# Designing a minibinder against a bacterial DUF4878 domain-containing protein

The binder covers a surface of this bacterial DUF4878 domain-containing protein where helices, loops and strands meet, with hydrophobic side chains scattered among charged ones. Every structure here is computed, and every outcome is inferred from those structures rather than measured.

Target sequence: MKIRVFHYLKSLTLTALILACGVRNDPREIADAFCYRYLIELNQAGALEISNGLAADKLRKEIESLKGSARAFEDGEREFHSLKPFIDFSLKARTDNDAEHVAFAYHITIEPRQGSGKMHREILVNTTRTEGRWLVSNYTFEQ

Starting binder, 78 residues: MSSSRKRLVREAVAIILKIFVIFYPEDDDDPSEDLQELLAAFLEAAERALKDDSDDSFEEFLDIFEELFRAMARRRSR

Computed backbone of the complex, before any changes:
Amino acid sequence: MKIRVFHYLKSLTLTALILACGVRNDPREIADAFCYRYLIELNQAGALEISNGLAADKLRKEIESLKGSARAFEDGEREFHSLKPFIDFSLKARTDNDAEHVAFAYHITIEPRQGSGKMHREILVNTTRTEGRWLVSNYTFEQ
Amino acid sequence: MSSSRKRLVREAVAIILKIFVIFYPEDDDDPSEDLQELLAAFLEAAERALKDDSDDSFEEFLDIFEELFRAMARRRSR
């Protein structure tokens, strides 16, 4: 009994600490989280949670566009990866415009699981400090 | 077709729609007619795979899914 209770308490504490140490205090961590949610998880709602301004407007439009086709899909990509392409991103550049505005350029590769044809894209992610929190305020694909 | 195969078809449709919306936004004024035709064929193949529930319809679906990704990669490379 005591060992099992102690184990559960450790698990709950670790989970709470991870969430409390969250993504909102550092612009690089926010930009990385945005790219992971938006590009790797293909999760507009998850990306929207850490966005404002133009980024939020773009994500809301995408979510609305997808509702018209929603009958065919569910938010379940986390369970099945057999058809999802290999998507990866890496930081290419960081520009500190000022203490409240930092931009991050990422290189993106997209590779199908089968066959050939590797696609290269670049995304610029703008972060802005708003009311003490870093959020993604805009994003644009280059080229 | 098992419930896992139907889930796979629905997941693939969700993935393709999201990738298309993310990487081929509306501000791309002239999306390829070939890419639009492939997307339409893919959606029709998905409907057939769900309705017919056969090995042949599922294999056709997977073939079109792979072809669609190949076409998307080719467009951005050159």

The binder meets the target mainly through its first and third helices. Each variant alters the best design so far and is compared with it. Changes always refer to binder residues.

## R70Q + A73S

In helix 3, R70 grazes the target's S116, and A73 rests on G117 and M119. What does R70Q + A73S do? The predicted effect is neutral. Q70 stays peripheral, while S73 trades M119 packing for a hydrogen bond to the G117 backbone, perhaps an even exchange.

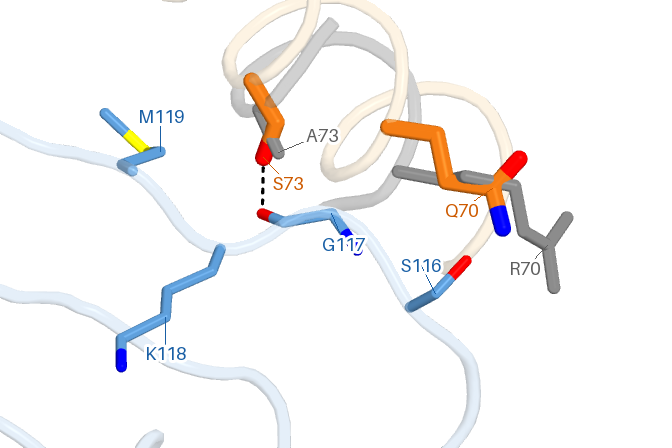
R70Q + A73S near target S116, G117 and M119, with old side chains gray, new ones orange and target residues blue. Dashes in these pictures mark polar contacts in a single prediction; some don't hold up in repeat predictions, and the text doesn't count them.

## L8D + F65W

L8 in helix 1 and F65 in helix 3 both lean on the target's L83. How does L8D + F65W fare? The modelled interface holds level. D8 loses the contact but W65 keeps it, which may be enough.

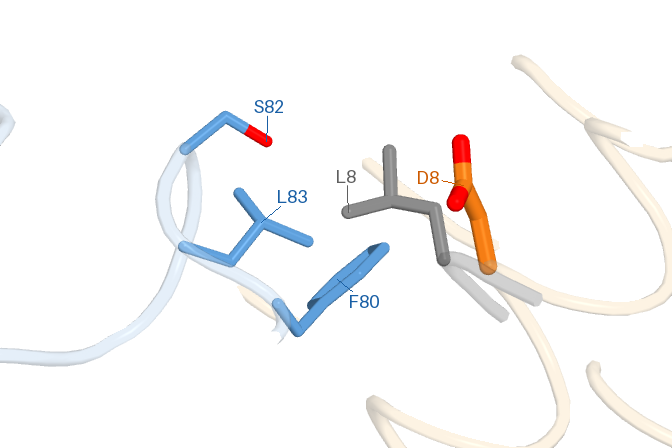
L8D beside target F80, S82 and L83.

## A73G + R76Y

A73 meets the target's G117 and M119, while R76 lies against M119 and the like-charged R121. Does A73G + R76Y matter? Predicted binding is about the same. Y76 removes the repulsion and hydrogen-bonds to R121, but G73 gives up packing, possibly cancelling any gain.

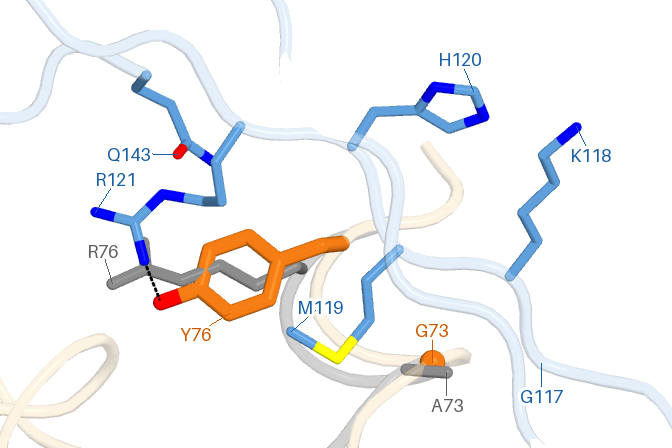
A73G + R76Y along target G117 to R121.

## E11R + I15M

In helix 1, E11 brushes the target's G76 and F80, and I15 touches K84. What comes of E11R + I15M? The predicted effect is negligible. R11 lies along target E77 to F80, bonding to the backbone, and M15 adds F80 and P85. These extra contacts bring no evident benefit.

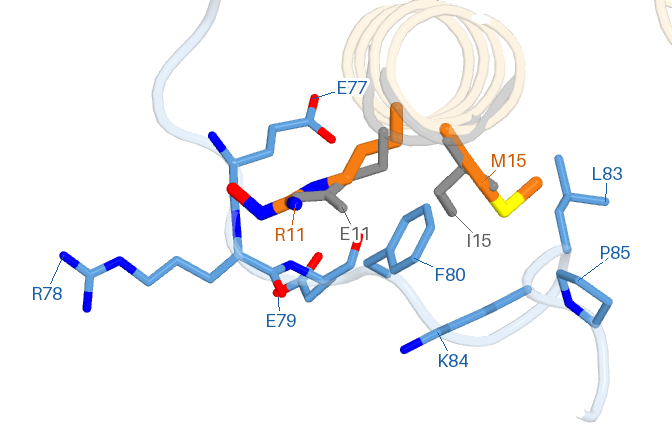
E11R + I15M near target E77 to F80, K84 and P85.

## E11Y + F65Y

With E11 only skimming the target's G76 and F80, and F65 against L83, what does E11Y + F65Y do? The modelled interface improves greatly, making this the best design so far.

Y11 settles among target F73, G76, E77, F80, L83 and K84 and hydrogen-bonds to E77. Y65 keeps L83 and bonds to its backbone. Tyrosine probably suits these sites because its ring covers hydrophobic surface while its hydroxyl finds a polar partner, though neither change is tested alone.

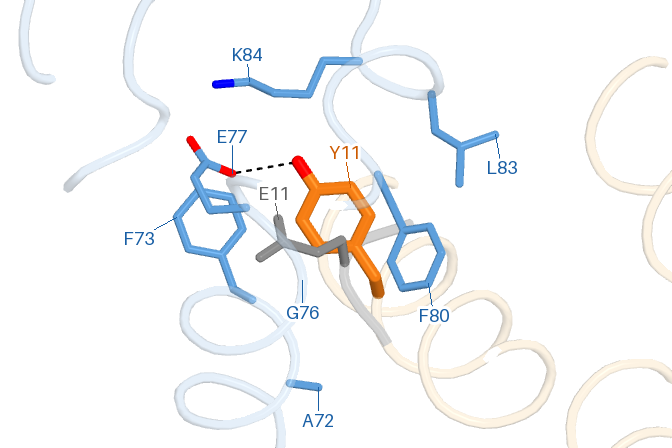
E11Y among target F73, G76, E77, F80, L83 and K84.

## R10V + L17M

In helix 1, R10 lightly touches the target's A72, and L17 brushes L66 and S69. How does R10V + L17M compare? It is expected to be a weaker binder. V10 packs against A72, and M17 only grazes L66. These small shifts leave the loss unexplained, although valine is a poorer helix former than arginine.

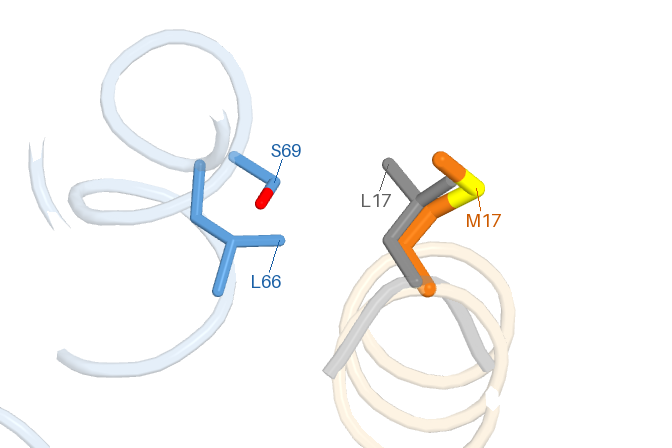
L17M beside target L66 and S69.

## S4F + D27E

S4, early in helix 1, hydrogen-bonds to the target's E79, and loop residue D27 pairs with K58. What follows from S4F + D27E? The modelled interface is no better or worse. F4 picks up F80 and E27 has no lasting partner, so new packing may offset the lost polar contacts.

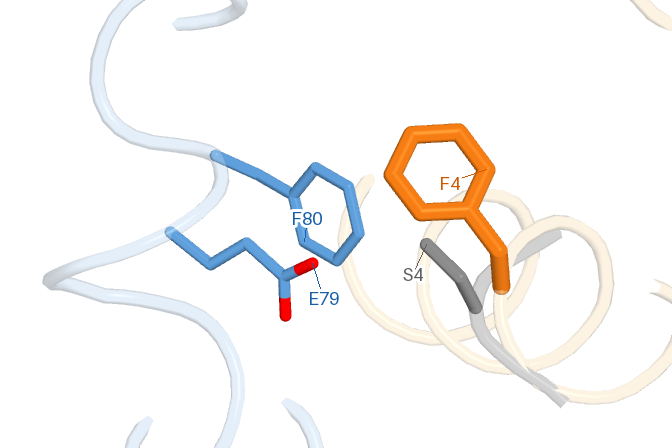
S4F beside target E79 and F80.

## A14P + L17F

Midway along helix 1, A14 sits against the target's F73, and L17 skims L66 and S69. What is the effect of A14P + L17F? It is strongly negative in the prediction, which finds no reliable binding position. Proline lacks the backbone NH that a helix needs and is the likely culprit, though the bulkier F17 may contribute.

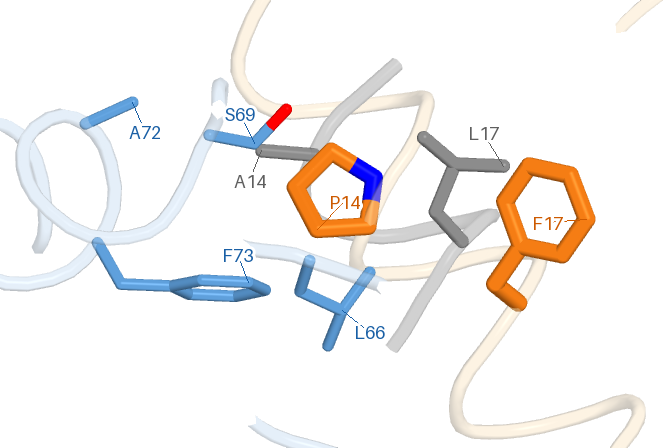
A14P + L17F with target L66, S69, A72 and F73.

## K18F + R78V

K18 in helix 1 lies against the target's L42, L66 and F73, hydrogen-bonding to Q44 and the L42 backbone. The terminal R78 has no regular partner. How does K18F + R78V do? It is predicted to bind more weakly.

F18 packs broadly but forms neither hydrogen bond, and binder V21, I22 and F23 lose contacts. Since V78 also stays off the target, the missing lysine is the likelier cause.

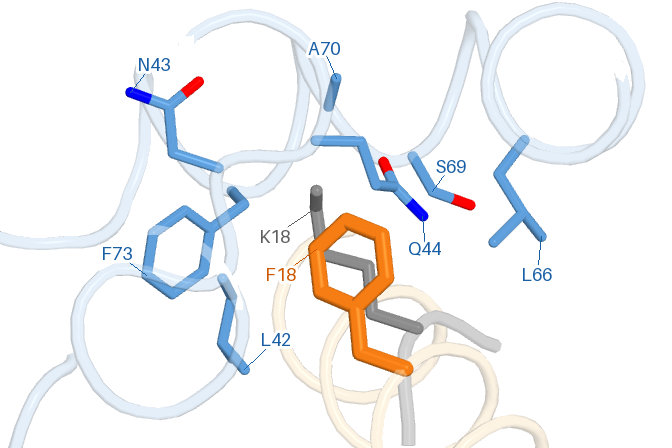
K18F among target L42, Q44, L66, S69 and F73.

## A14F + K18H

A14 touches the target's F73, and K18 bonds to L42 and Q44. What happens with A14F + K18H? The modelled interface deteriorates sharply. F14 spreads over target L66, S69, A70 and F73, while H18 keeps only the Q44 hydrogen bond. Binder F23 leaves L39 and F141, so the added bulk may displace the helix.

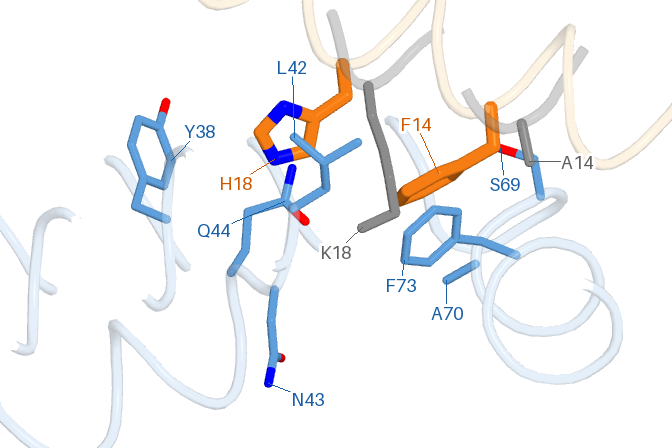
A14F + K18H near target Y38, L42, Q44, S69 and F73.

## V21D + I22R

Late in helix 1, V21 covers the target's E62 and L66, and I22 meets Y38 and F141. What does V21D + I22R bring? This variant is expected to be a much weaker binder.

R22 hydrogen-bonds to Y38 and forms a salt bridge with E62, but D21 loses its contacts. Placing an acid near E62 and a charge among aromatic rings plausibly costs more than the new bonds return.

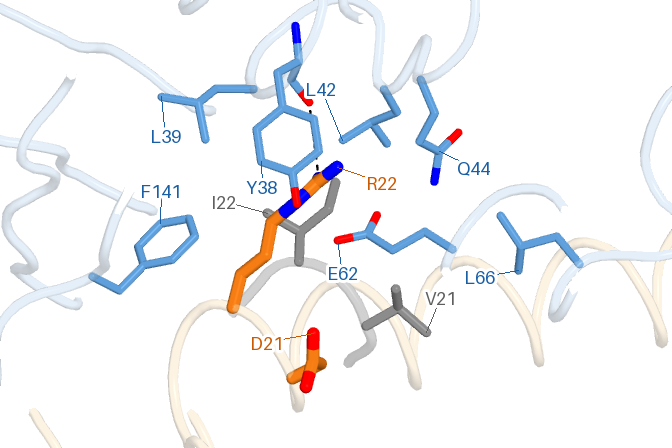
V21D + I22R near target Y38, E62, L66 and F141.

## L17W + D29N

L17 grazes the target's L66 and S69, and loop residue D29 grazes Q143. Does L17W + D29N make a difference? The predicted effect is strongly negative. W17 presses on L66, N29 remains marginal, and binder F23 loses L39. The large ring may fit poorly, but the contacts do not explain so big a drop.

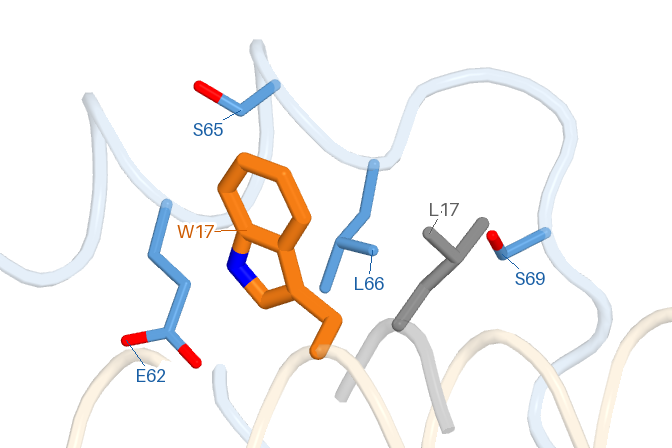
L17W near target E62, S65, L66 and S69.

## R70Q + R76H

R70 brushes the target's S116, and R76 now has no consistent contact. Where does R70Q + R76H lead? The variant is predicted to bind more tightly and becomes the best design so far.

H76 packs against target M119, and its backbone hydrogen-bonds to that of H120. Helix 1 gains some contacts and loses others. A shorter, mostly uncharged residue may sit better near the target's R121. Q70 remains peripheral, so H76 is the likelier contributor, though it is not isolated.

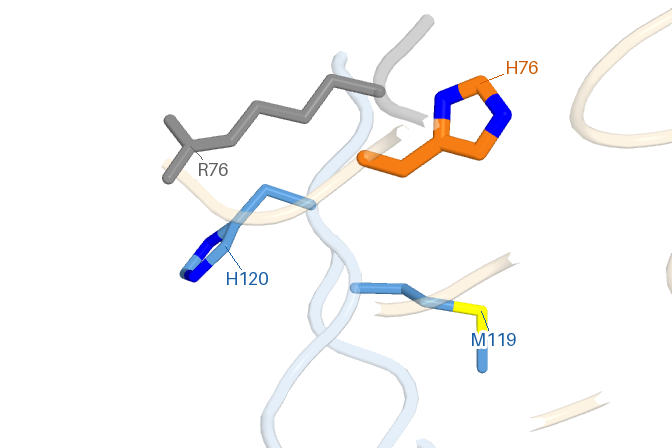
R76H beside target M119 and H120.

## K18M + E26Y

K18 touches the target's L42 and F73 and bonds to L42 and Q44, while loop residue E26 skims K61. How does K18M + E26Y perform? The modelled interface deteriorates.

Y26 bonds to the F141 backbone, but M18 retains only L42 packing, and binder D28 loses its salt bridge to R121. Methionine approaches lysine's length yet lacks its amine, which may be what matters.

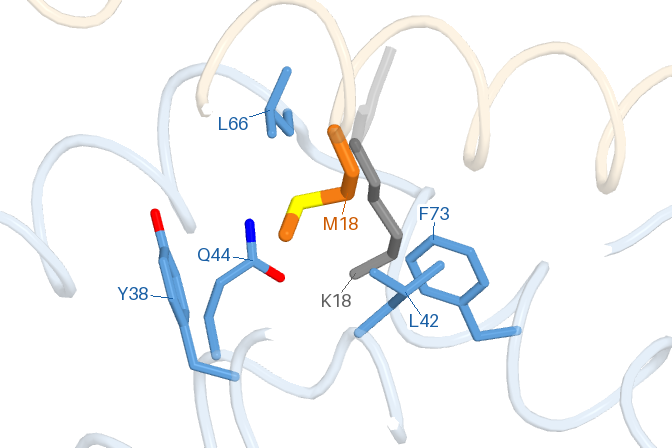
K18M near target Y38, L42, Q44, L66 and F73.

## R10E + K18A

R10 is at the fringe of the target's A72, and K18 holds L42, Q44 and F73. What about R10E + K18A? A weaker binder is expected. E10 makes no lasting contact, and A18 merely touches L42. The lost hydrogen bonds again offer an explanation, although the charge reversal at position 10 could contribute.

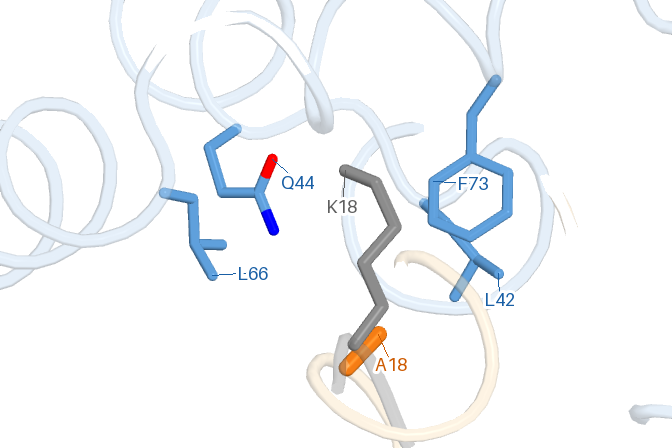
K18A with target L42, Q44, L66 and F73.

## I19V + F69A

I19 in helix 1 nestles among the target's L42, P85 and I110, while F69 in helix 3 covers P85, P112 and M119. What results from I19V + F69A? The design is predicted to bind far more weakly. Both smaller residues hardly reach the target, and binder Y65 loses its packing against L83. This hydrophobic patch is probably left underfilled.

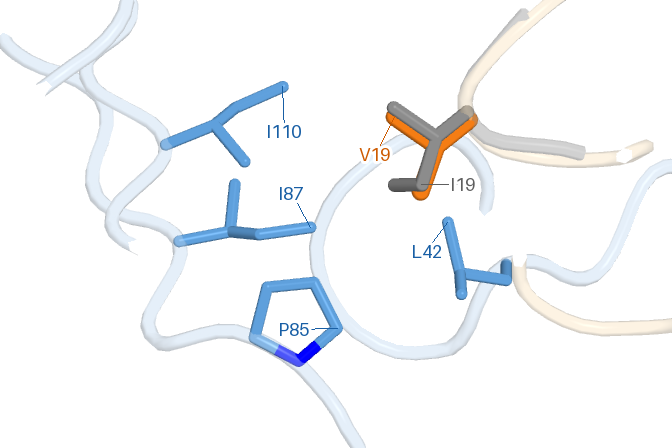
I19V among target L42, P85, I87 and I110.

## K18Y + I19K

K18 bonds to the target's L42 and Q44, and I19 fills the space by L42, P85 and I110. How does K18Y + I19K turn out? The modelled interface deteriorates severely, with no dependable arrangement of the two proteins. The lysine at 18 is gone and a charge enters a hydrophobic site, and either could be responsible.

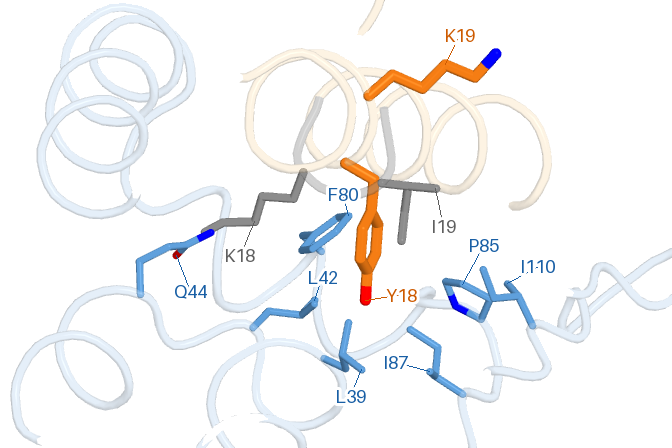
K18Y + I19K with target L42, Q44, P85 and I110.

## I16M + F69M

I16 in helix 1 makes no regular target contact, and F69 spans the target's P85, P112 and M119. What does I16M + F69M do? The predicted effect is positive, and this becomes the best design so far.

M16 stays off the target, while M69 keeps P85 and P112. Binder I15 gains P85, and K18 moves its backbone hydrogen bond from L42 to Y38. Flexible methionine may fill space that alanine could not while letting the helices settle, but the two changes cannot be separated.

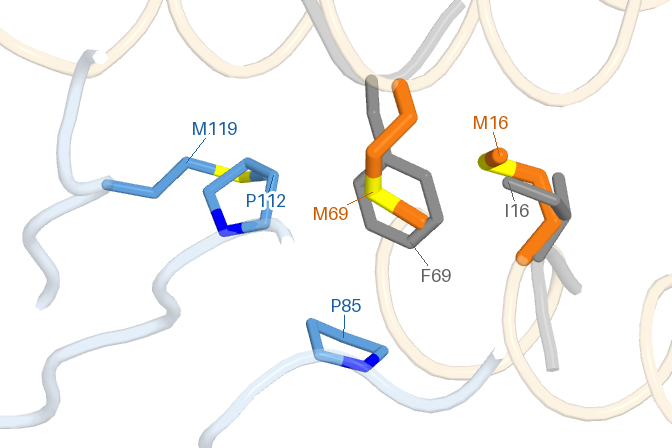
I16M + F69M with target P85, P112 and M119.

## S4R + I15V

S4 now only brushes the target's E79 and F80, and I15 rests on K84 and P85. Does S4R + I15V shift the balance? Predicted binding is essentially unchanged. R4 forms a salt bridge with E79 and touches F80, while V15 swaps P85 for F73. An exposed salt bridge may add little, since water competes for both charges.

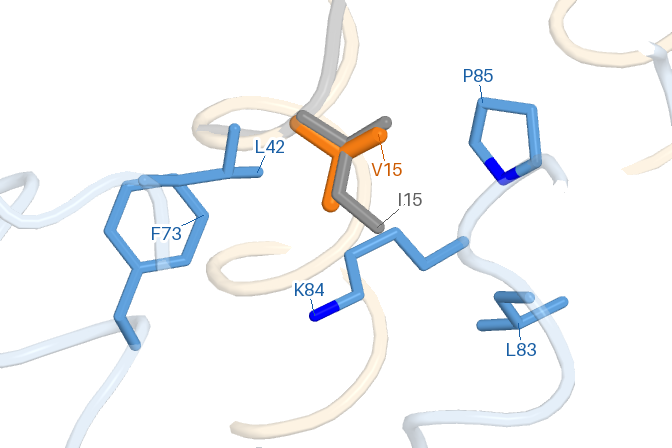
I15V near target F73, K84 and P85.

## What this target wants

The best design overall carries E11Y + F65Y, R70Q + R76H and I16M + F69M. Its modelled interface is confident, and it is expected to be a much stronger binder than the start.

Final binder: MSSSRKRLVRYAVAIMLKIFVIFYPEDDDDPSEDLQELLAAFLEAAERALKDDSDDSFEEFLDIYEELMQAMARRHSR

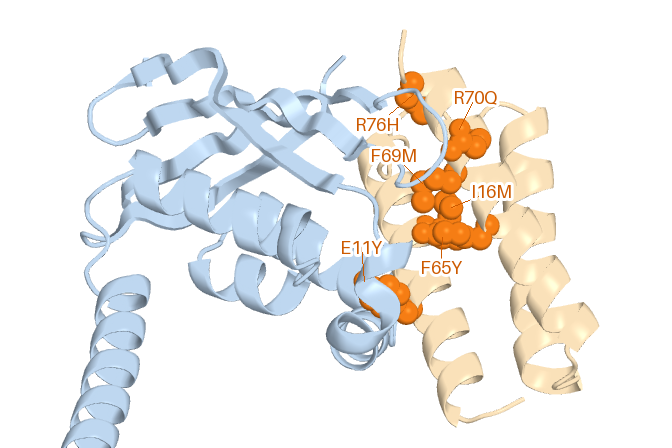
The final complex, with the target pale blue, the binder pale orange and side chains that differ from the start as orange spheres.

The predictions favor tyrosines at binder positions 11 and 65, with Y11 among the target's F73, F80 and L83, and Y65 bonded to the L83 backbone. They also favor lysine at 18, which ends up bonding to the target's Y38 backbone and E62. Every variant replacing it does worse, though always alongside another change.

Hydrophobic residues carry much of the rest: binder I19 and F23 against target I110, I22 against L39 and F141, and M69 against P85 and P112. Histidine appears to suit position 76, beside the target's M119 and H120.

The predictions argue against proline or bulk at 14, large rings at 17, charges at 19, 21 and 22, and shrinking 19 and 69 together. All of these come from paired changes, so they remain inferences. Extra contacts alone do not ensure a better predicted interface, and the side chain's size and polarity need to match its site.